Minibinder variants against an HxlR family transcriptional regulator

The target was an HxlR family transcriptional regulator from Pseudomonadota, possibly a single domain of the full protein. Its binding site was mostly helical, with hydrophobic side chains interspersed among polar and charged ones.

Target sequence: MQVLSGRWPTLLVYYLQQGTKRFSDLRRDNPTISHKMLTLELRKLEDAGIVQRTVFEGYPLRVEYDLTPAGERLLPLMDTLGDWWETIEGLGRDSRMLVSDTTA

The starting design was a 90-residue minibinder that laid two helices against this site.

Starting sequence: PSLKEWVERLEENIKKHLKLFAKELKKVIELVIDVYNTVKEAGASEKRLKSAASFEGDLISDMIKGSGKWYDEMVRRLEEQRRLLAAAQQ

Modelled complex:
Amino acid sequence: MQVLSGRWPTLLVYYLQQGTKRFSDLRRDNPTISHKMLTLELRKLEDAGIVQRTVFEGYPLRVEYDLTPAGERLLPLMDTLGDWWETIEGLGRDSRMLVSDTTA
Amino acid sequence: PSLKEWVERLEENIKKHLKLFAKELKKVIELVIDVYNTVKEAGASEKRLKSAASFEGDLISDMIKGSGKWYDEMVRRLEEQRRLLAAAQQ
Repeated sequence: MQVLSGRWPTLLVYYLQQGTKRFSDLRRDNPTISHKMLTLELRKLEDAGIVQRTVFEGYPLRVEYDLTPAGERLLPLMDTLGDWWETIEGLGRDSRMLVSDTTA
Repeated sequence: PSLKEWVERLEENIKKHLKLFAKELKKVIELVIDVYNTVKEAGASEKRLKSAASFEGDLISDMIKGSGKWYDEMVRRLEEQRRLLAAAQQ
């Protein structure tokens, strides 16, 4: 959880797990992200094949974002990395246990 | 507890951590491959495959940095323990 906390790409994937989102929906879901940053991070996800961007021509112009099948597969990977991070942090909190001196 | 008991306990905890690390690493590698192949099976261009690999690489790099910080902290604490052992033997 914490290793992925504060990383916009992973947070965006979690929000898109809820279903199709517009740019404004993603801004509302995380009001601390700037317009410029959200554009950049969505571009990265689209380029990687994790997110699909769909443009509906007309007035007003509508753009929607969805997870691709690969994006859906990224969820268990992100969960596993989060569990690892929590394990690493737990070991750090037990840090009064010292590294073994059995290695020369 | 004696110094010998302290050392034995530390060794046991490090071995436990390394065993858990190895198990989780295998799982992560399998999941990374699954995501990459899913992008590939969608008919992705070479450029998109490179972008997917780079994206996954960044995720793994962040995890490795966390593990490295843990390792550095354990080494630092080992050095502290060795100083305490030296002081106790004088």

All structures and changes in binding described here were computed by a predictive model, and none was measured. Each trial was built on and compared with the best design so far, called the baseline.

Trial 1, L31Y, gave a poorer predicted binder and was dropped. In the binder's first helix, L31 had rested against target P76, L77 and T80. With tyrosine, the binder could not be placed reliably, so it is only an inference that the larger ring fitted this patch badly.

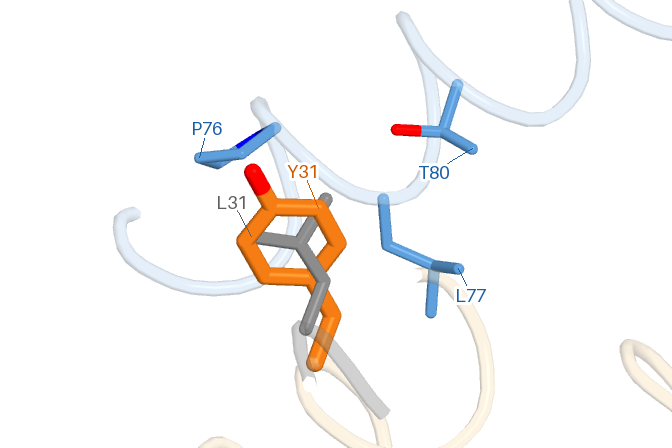
Binder mutation L31Y beside target P76, L77 and T80, with the old side chain in gray, the new one in orange and target residues in blue. The close-ups each come from a single predicted structure, whose polar contacts are dashed; the description keeps to bonds found in a majority of the models.

In trial 2, W6Y+F55V decreased predicted affinity, and neither was kept. Binder W6 had no consistent partner, whereas F55, in the second helix, sat among target P9, L45, A48 and L74. The variant had no dependable binding geometry. Shrinking the ring in that hydrophobic pocket is the likelier cause, but the mutations were not separated.

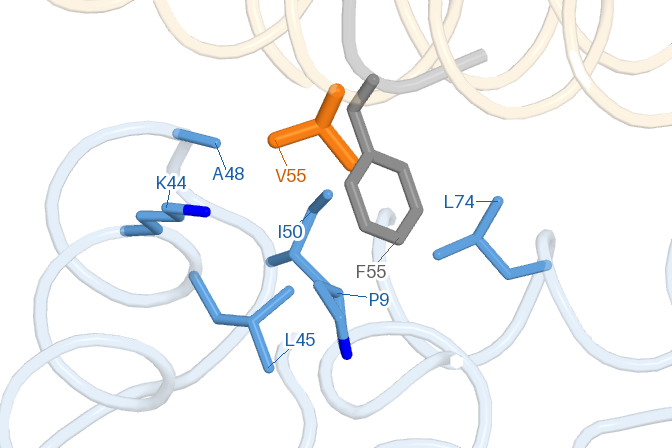
F55V among target P9, L45, A48, I50 and L74.

Trial 3, W70V, increased predicted affinity and became the baseline. The second-helix tryptophan had covered target I88, L91 and G92, while valine reached only I88. Elsewhere, binder H17 and L20 gained contact with target W84, and binder L59 with target M78. Removing the bulky ring may have let the helices settle more closely.

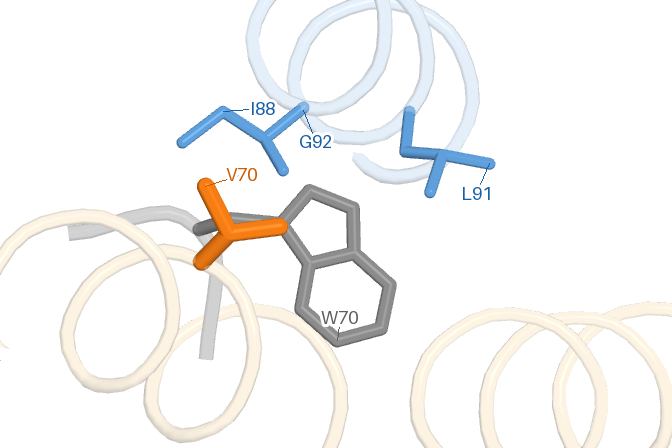
W70V beside target I88, L91 and G92.

Trial 4, W6L+N13L, produced a far better predicted binder, and both first-helix mutations were carried forward. In the baseline, binder W6 now touched target L98, and leucine preserved that contact. Binder N13 had lacked a stable partner, but L13 lay against target D94, S95 and L98. Binder K16 also reached target L91, and binder S67 hydrogen-bonded to target W84. The added nonpolar surface at position 13 is a plausible explanation, although neither mutation was tested alone.

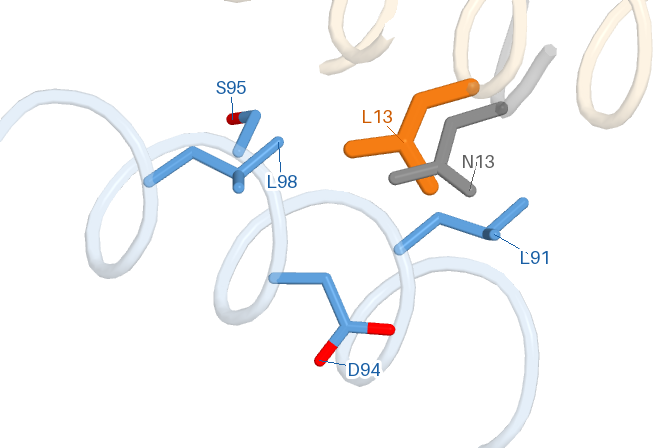
N13L beside target L91, D94, S95 and L98.

In trial 5, F21V was expected to hurt binding and was set aside. The first-helix phenylalanine had leaned on target W84, whereas valine only grazed W84 and I88. The contact between binder H17 and target L91 disappeared, as did the S67 hydrogen bond. Valine was probably too short to replace the packing between two aromatic rings.

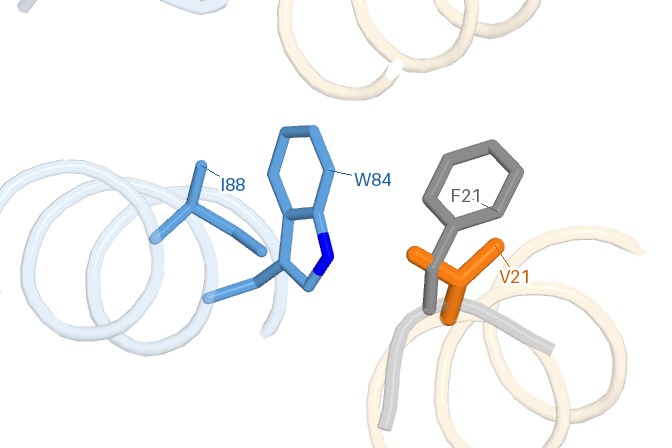
F21V beside target W84 and I88.

Trial 6, V39F, sharply decreased predicted affinity and was rejected. Late in the first helix, V39 had lightly brushed target A48, G49 and A70, and phenylalanine made similarly faint contact with A48 and I50. Binder T38 and S51 lost target P69 and D47, respectively, and binder R48 lost its hydrogen bond to the target E46 backbone. The ring seems to have pried its neighbors away.

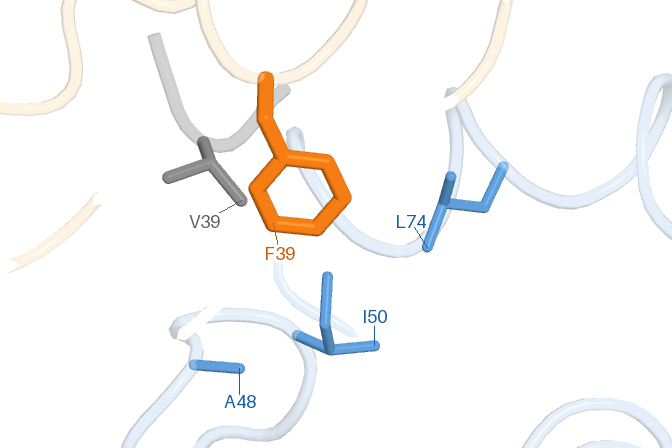
V39F near target A48, I50 and L74, with the old binder overlaid on the new pose.

Trial 7, V28A+F55M, gave a far poorer predicted binder, so the baseline stood. Binder V28 had engaged target L77 and L81, but alanine scarcely reached L77. Methionine only skimmed target L45, A48 and I50 instead of filling the pocket that had held F55, and the binder moved on the target. Both mutations thinned hydrophobic packing, so either could have caused the decline.

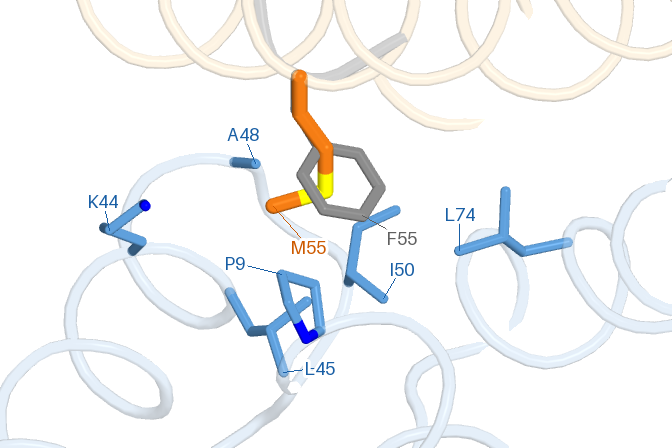
F55M among target P9, L45, A48, I50 and L74.

In trial 8, E56L was expected to help binding and joined the baseline. The second-helix glutamate had made no lasting contact, and leucine lightly touched target L74 and L77. Binder L31 gained target T80 and binder V70 gained target W85, though the S67 hydrogen bond was lost. Removing a charge beside two target leucines may have mattered more than the modest direct packing.

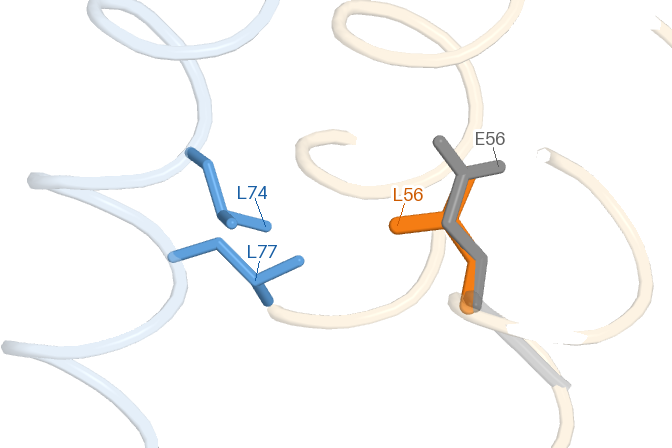
E56L near target L74 and L77.

Trial 9, L13W, decreased predicted affinity, and leucine stayed. Tryptophan retained target D94 and S95 and added L91 and L98. However, binder L10 lost target S95 and L98, and binder K16 lost target L91. The large ring apparently won its contacts at its neighbors' expense.

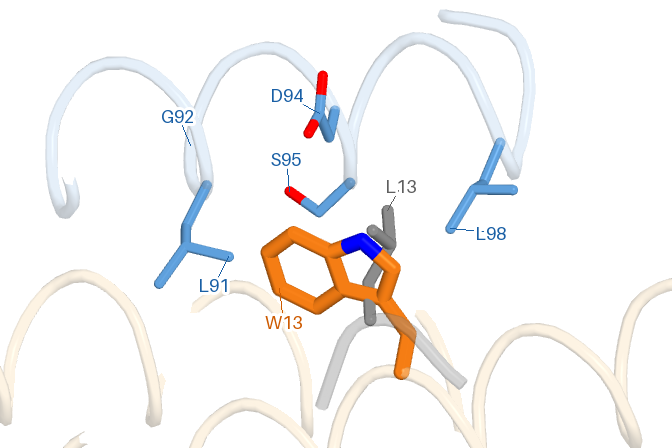
L13W beside target L91, G92, D94, S95 and L98.

Trial 10, D34L, yielded a much poorer predicted binder and was discarded. The first-helix aspartate had formed a salt bridge with target R73. Leucine still touched the arginine but could not pair with its charge. The binder changed position, and its R9, L10 and L13 lost contacts with target L98, S95 and D94, respectively. This suggests that the salt bridge helped align the whole helix.

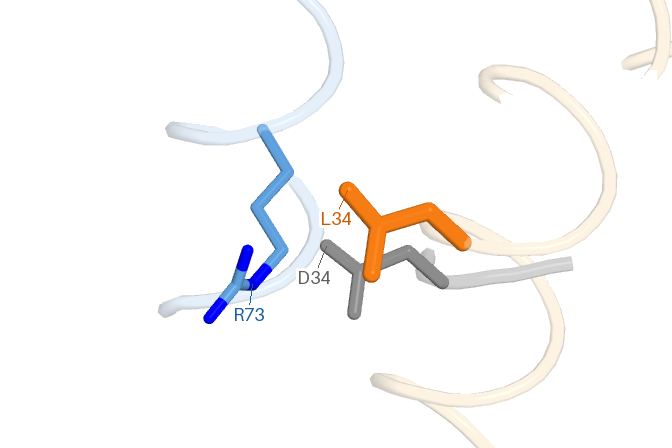
D34L beside target R73.

In trial 11, P1A+S51V left predicted affinity about the same and was not adopted. At the binder's tip, alanine just reached target A104, where proline had had no regular contact. In the second helix, valine met target D47 and A48 as serine had, apparently adding little.

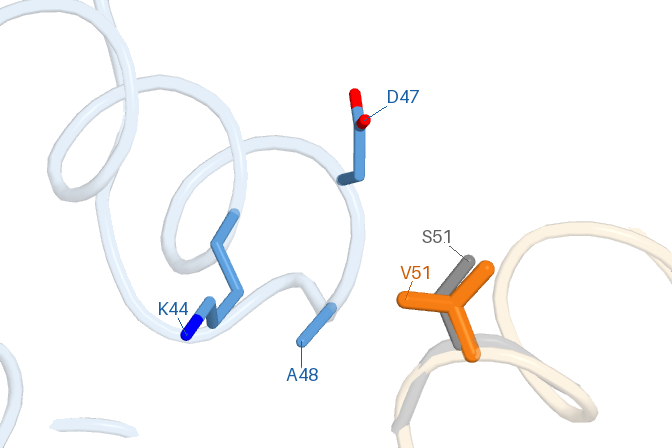
S51V near target K44, D47 and A48.

Trial 12, G66V, was expected to make little difference, and the baseline was retained. The second-helix glycine had hardly touched target W85, while valine rested against both V3 and W85. Binder V70 lost W85, however, and binder E73 lost its salt bridge with target R96, so gains and losses may have cancelled.

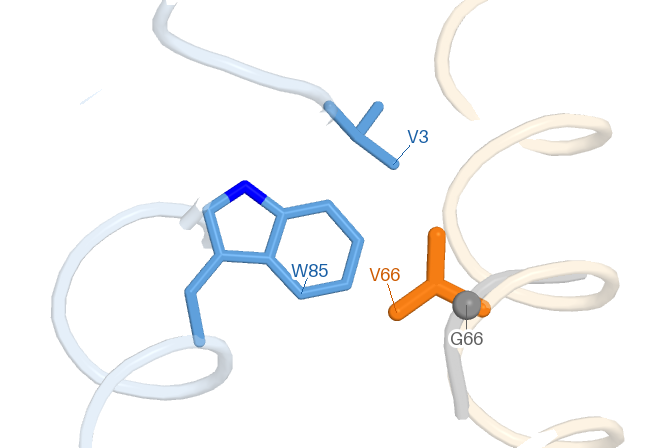
G66V beside target V3 and W85.

With M74T in trial 13, predicted affinity decreased, and methionine was kept. This second-helix residue had contacted target L91, and threonine touched both L91 and S95. Packing was reshuffled elsewhere: binder L31 gained target P76, for example, while binder V28 lost target L77. These contacts do not clearly explain the decline.

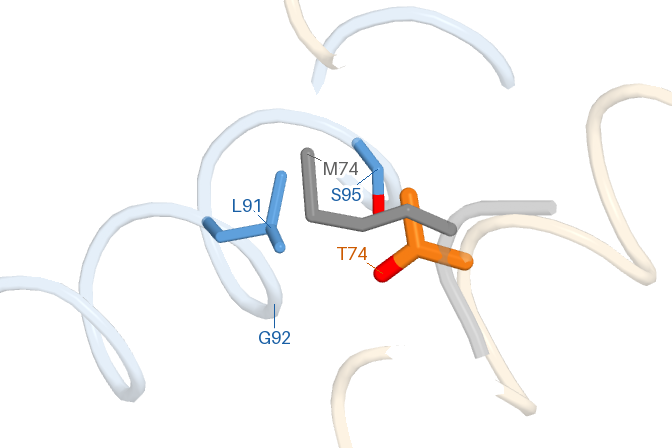
M74T beside target L91, G92 and S95.

Trial 14, L6H, gave a comparable predicted binder and was not carried forward. Leucine had lain against target L98 and T102. Histidine kept T102 and hydrogen-bonded to the L98 backbone, suggesting that this peripheral position could trade nonpolar packing for a polar contact.

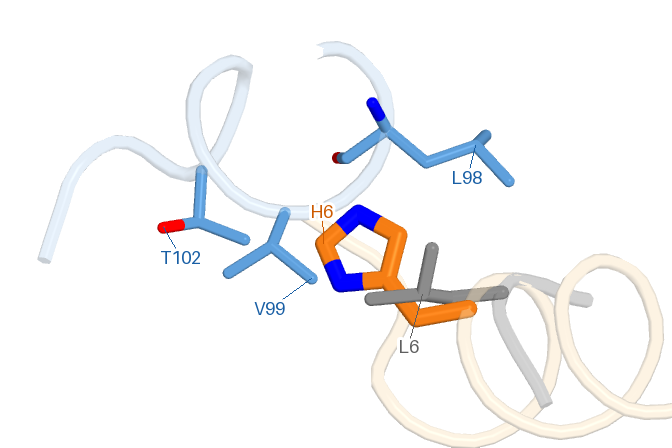
L6H beside target L98, V99 and T102.

In trial 15, E24I left predicted affinity essentially unchanged, so glutamate remained. Both side chains met target W84 from the first helix, implying that this contact did not depend on charge. The binder's S67 hydrogen bond returned, as it had in several other variants, without evident benefit.

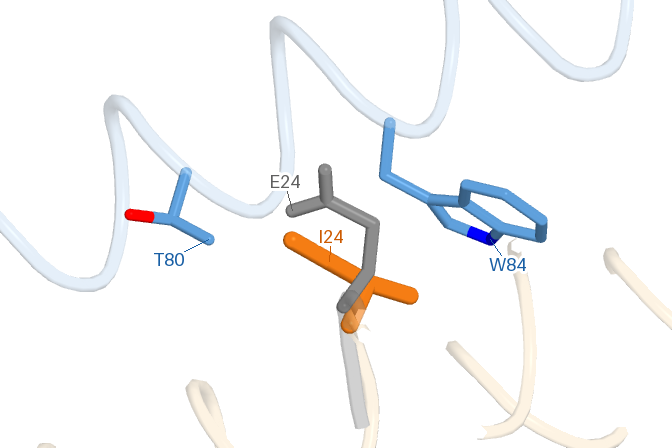
E24I near target T80 and W84.

Trial 16, K69F, was expected to hurt binding greatly and was dropped. The second-helix lysine had only brushed target Q2, and phenylalanine found no consistent partner. The binder nevertheless repositioned: its F21 gained target I88 and L91, while its R9 and L10 lost their hold around target S95 and L98. The local contacts do not account for so large an effect.

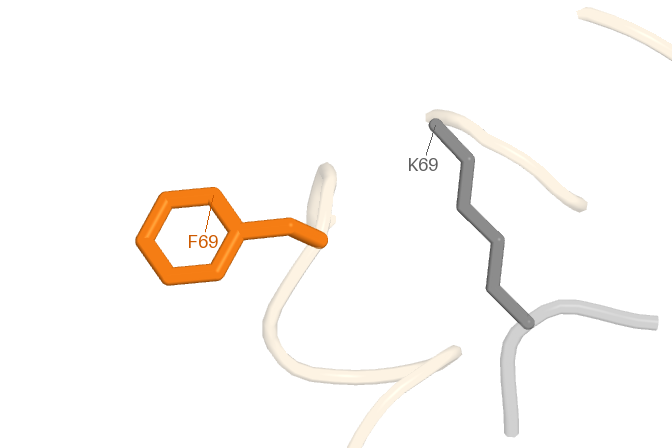
K69F with the old binder overlaid on the new pose and no target residue close enough to draw.

Trial 17, V28Q+L59M, greatly decreased predicted affinity and was rejected. Binder V28 had nestled among target L77, L81 and W84, of which glutamine kept only L77. Binder L59 had loosely touched target T10, L74 and L81, while methionine settled on L74. Binder L31 and V32 also lost target T80 and L77, respectively. A polar amide probably suited this hydrophobic patch poorly, although position 28 was never changed alone.

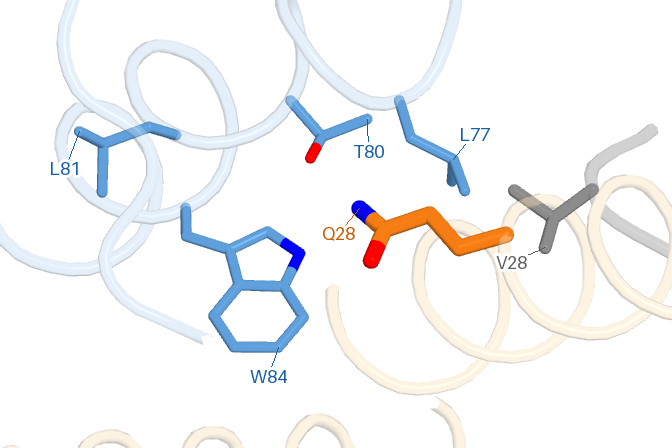
V28Q among target L77, T80, L81 and W84.

The best design was the one from trial 8, carrying W6L+N13L+E56L+W70V. It was a far better predicted binder than the start, and its interface was modelled with confidence.

Final sequence: PSLKELVERLEELIKKHLKLFAKELKKVIELVIDVYNTVKEAGASEKRLKSAASFLGDLISDMIKGSGKVYDEMVRRLEEQRRLLAAAQQ

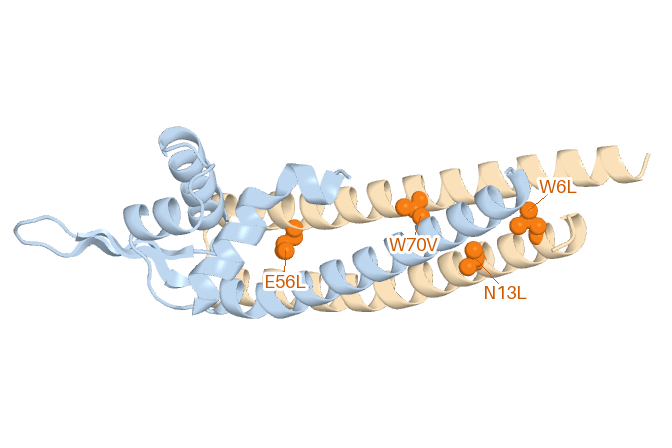
The final complex, with the target in pale blue, the binder in pale orange and the side chains that differ from the start as orange spheres.

Overall, the predictions favored a closely fitted hydrophobic face along target L77, T80, L81 and W84, with an aromatic ring at binder position 21, leucine at 31 and probably valine at 28. Binder F55 appeared to suit the pocket around target P9, L45 and L74, though the evidence for 28 and 55 came from paired mutations. Among polar contacts, the salt bridge from binder D34 to target R73 had the clearest support, and binder R48 hydrogen-bonded to the target backbone nearby.

Around that core, the predictions favored moderately sized nonpolar residues on the binder: valine at 70, leucine at 56 and, introduced together with L6, leucine at 13. Binder positions 1, 6, 24, 51 and 66 each tolerated a substitution. The changes to avoid were large rings at 13, 31, 39, 69 and 70, threonine in place of M74, loss of the charge at 34, and smaller or more polar side chains in the hydrophobic core.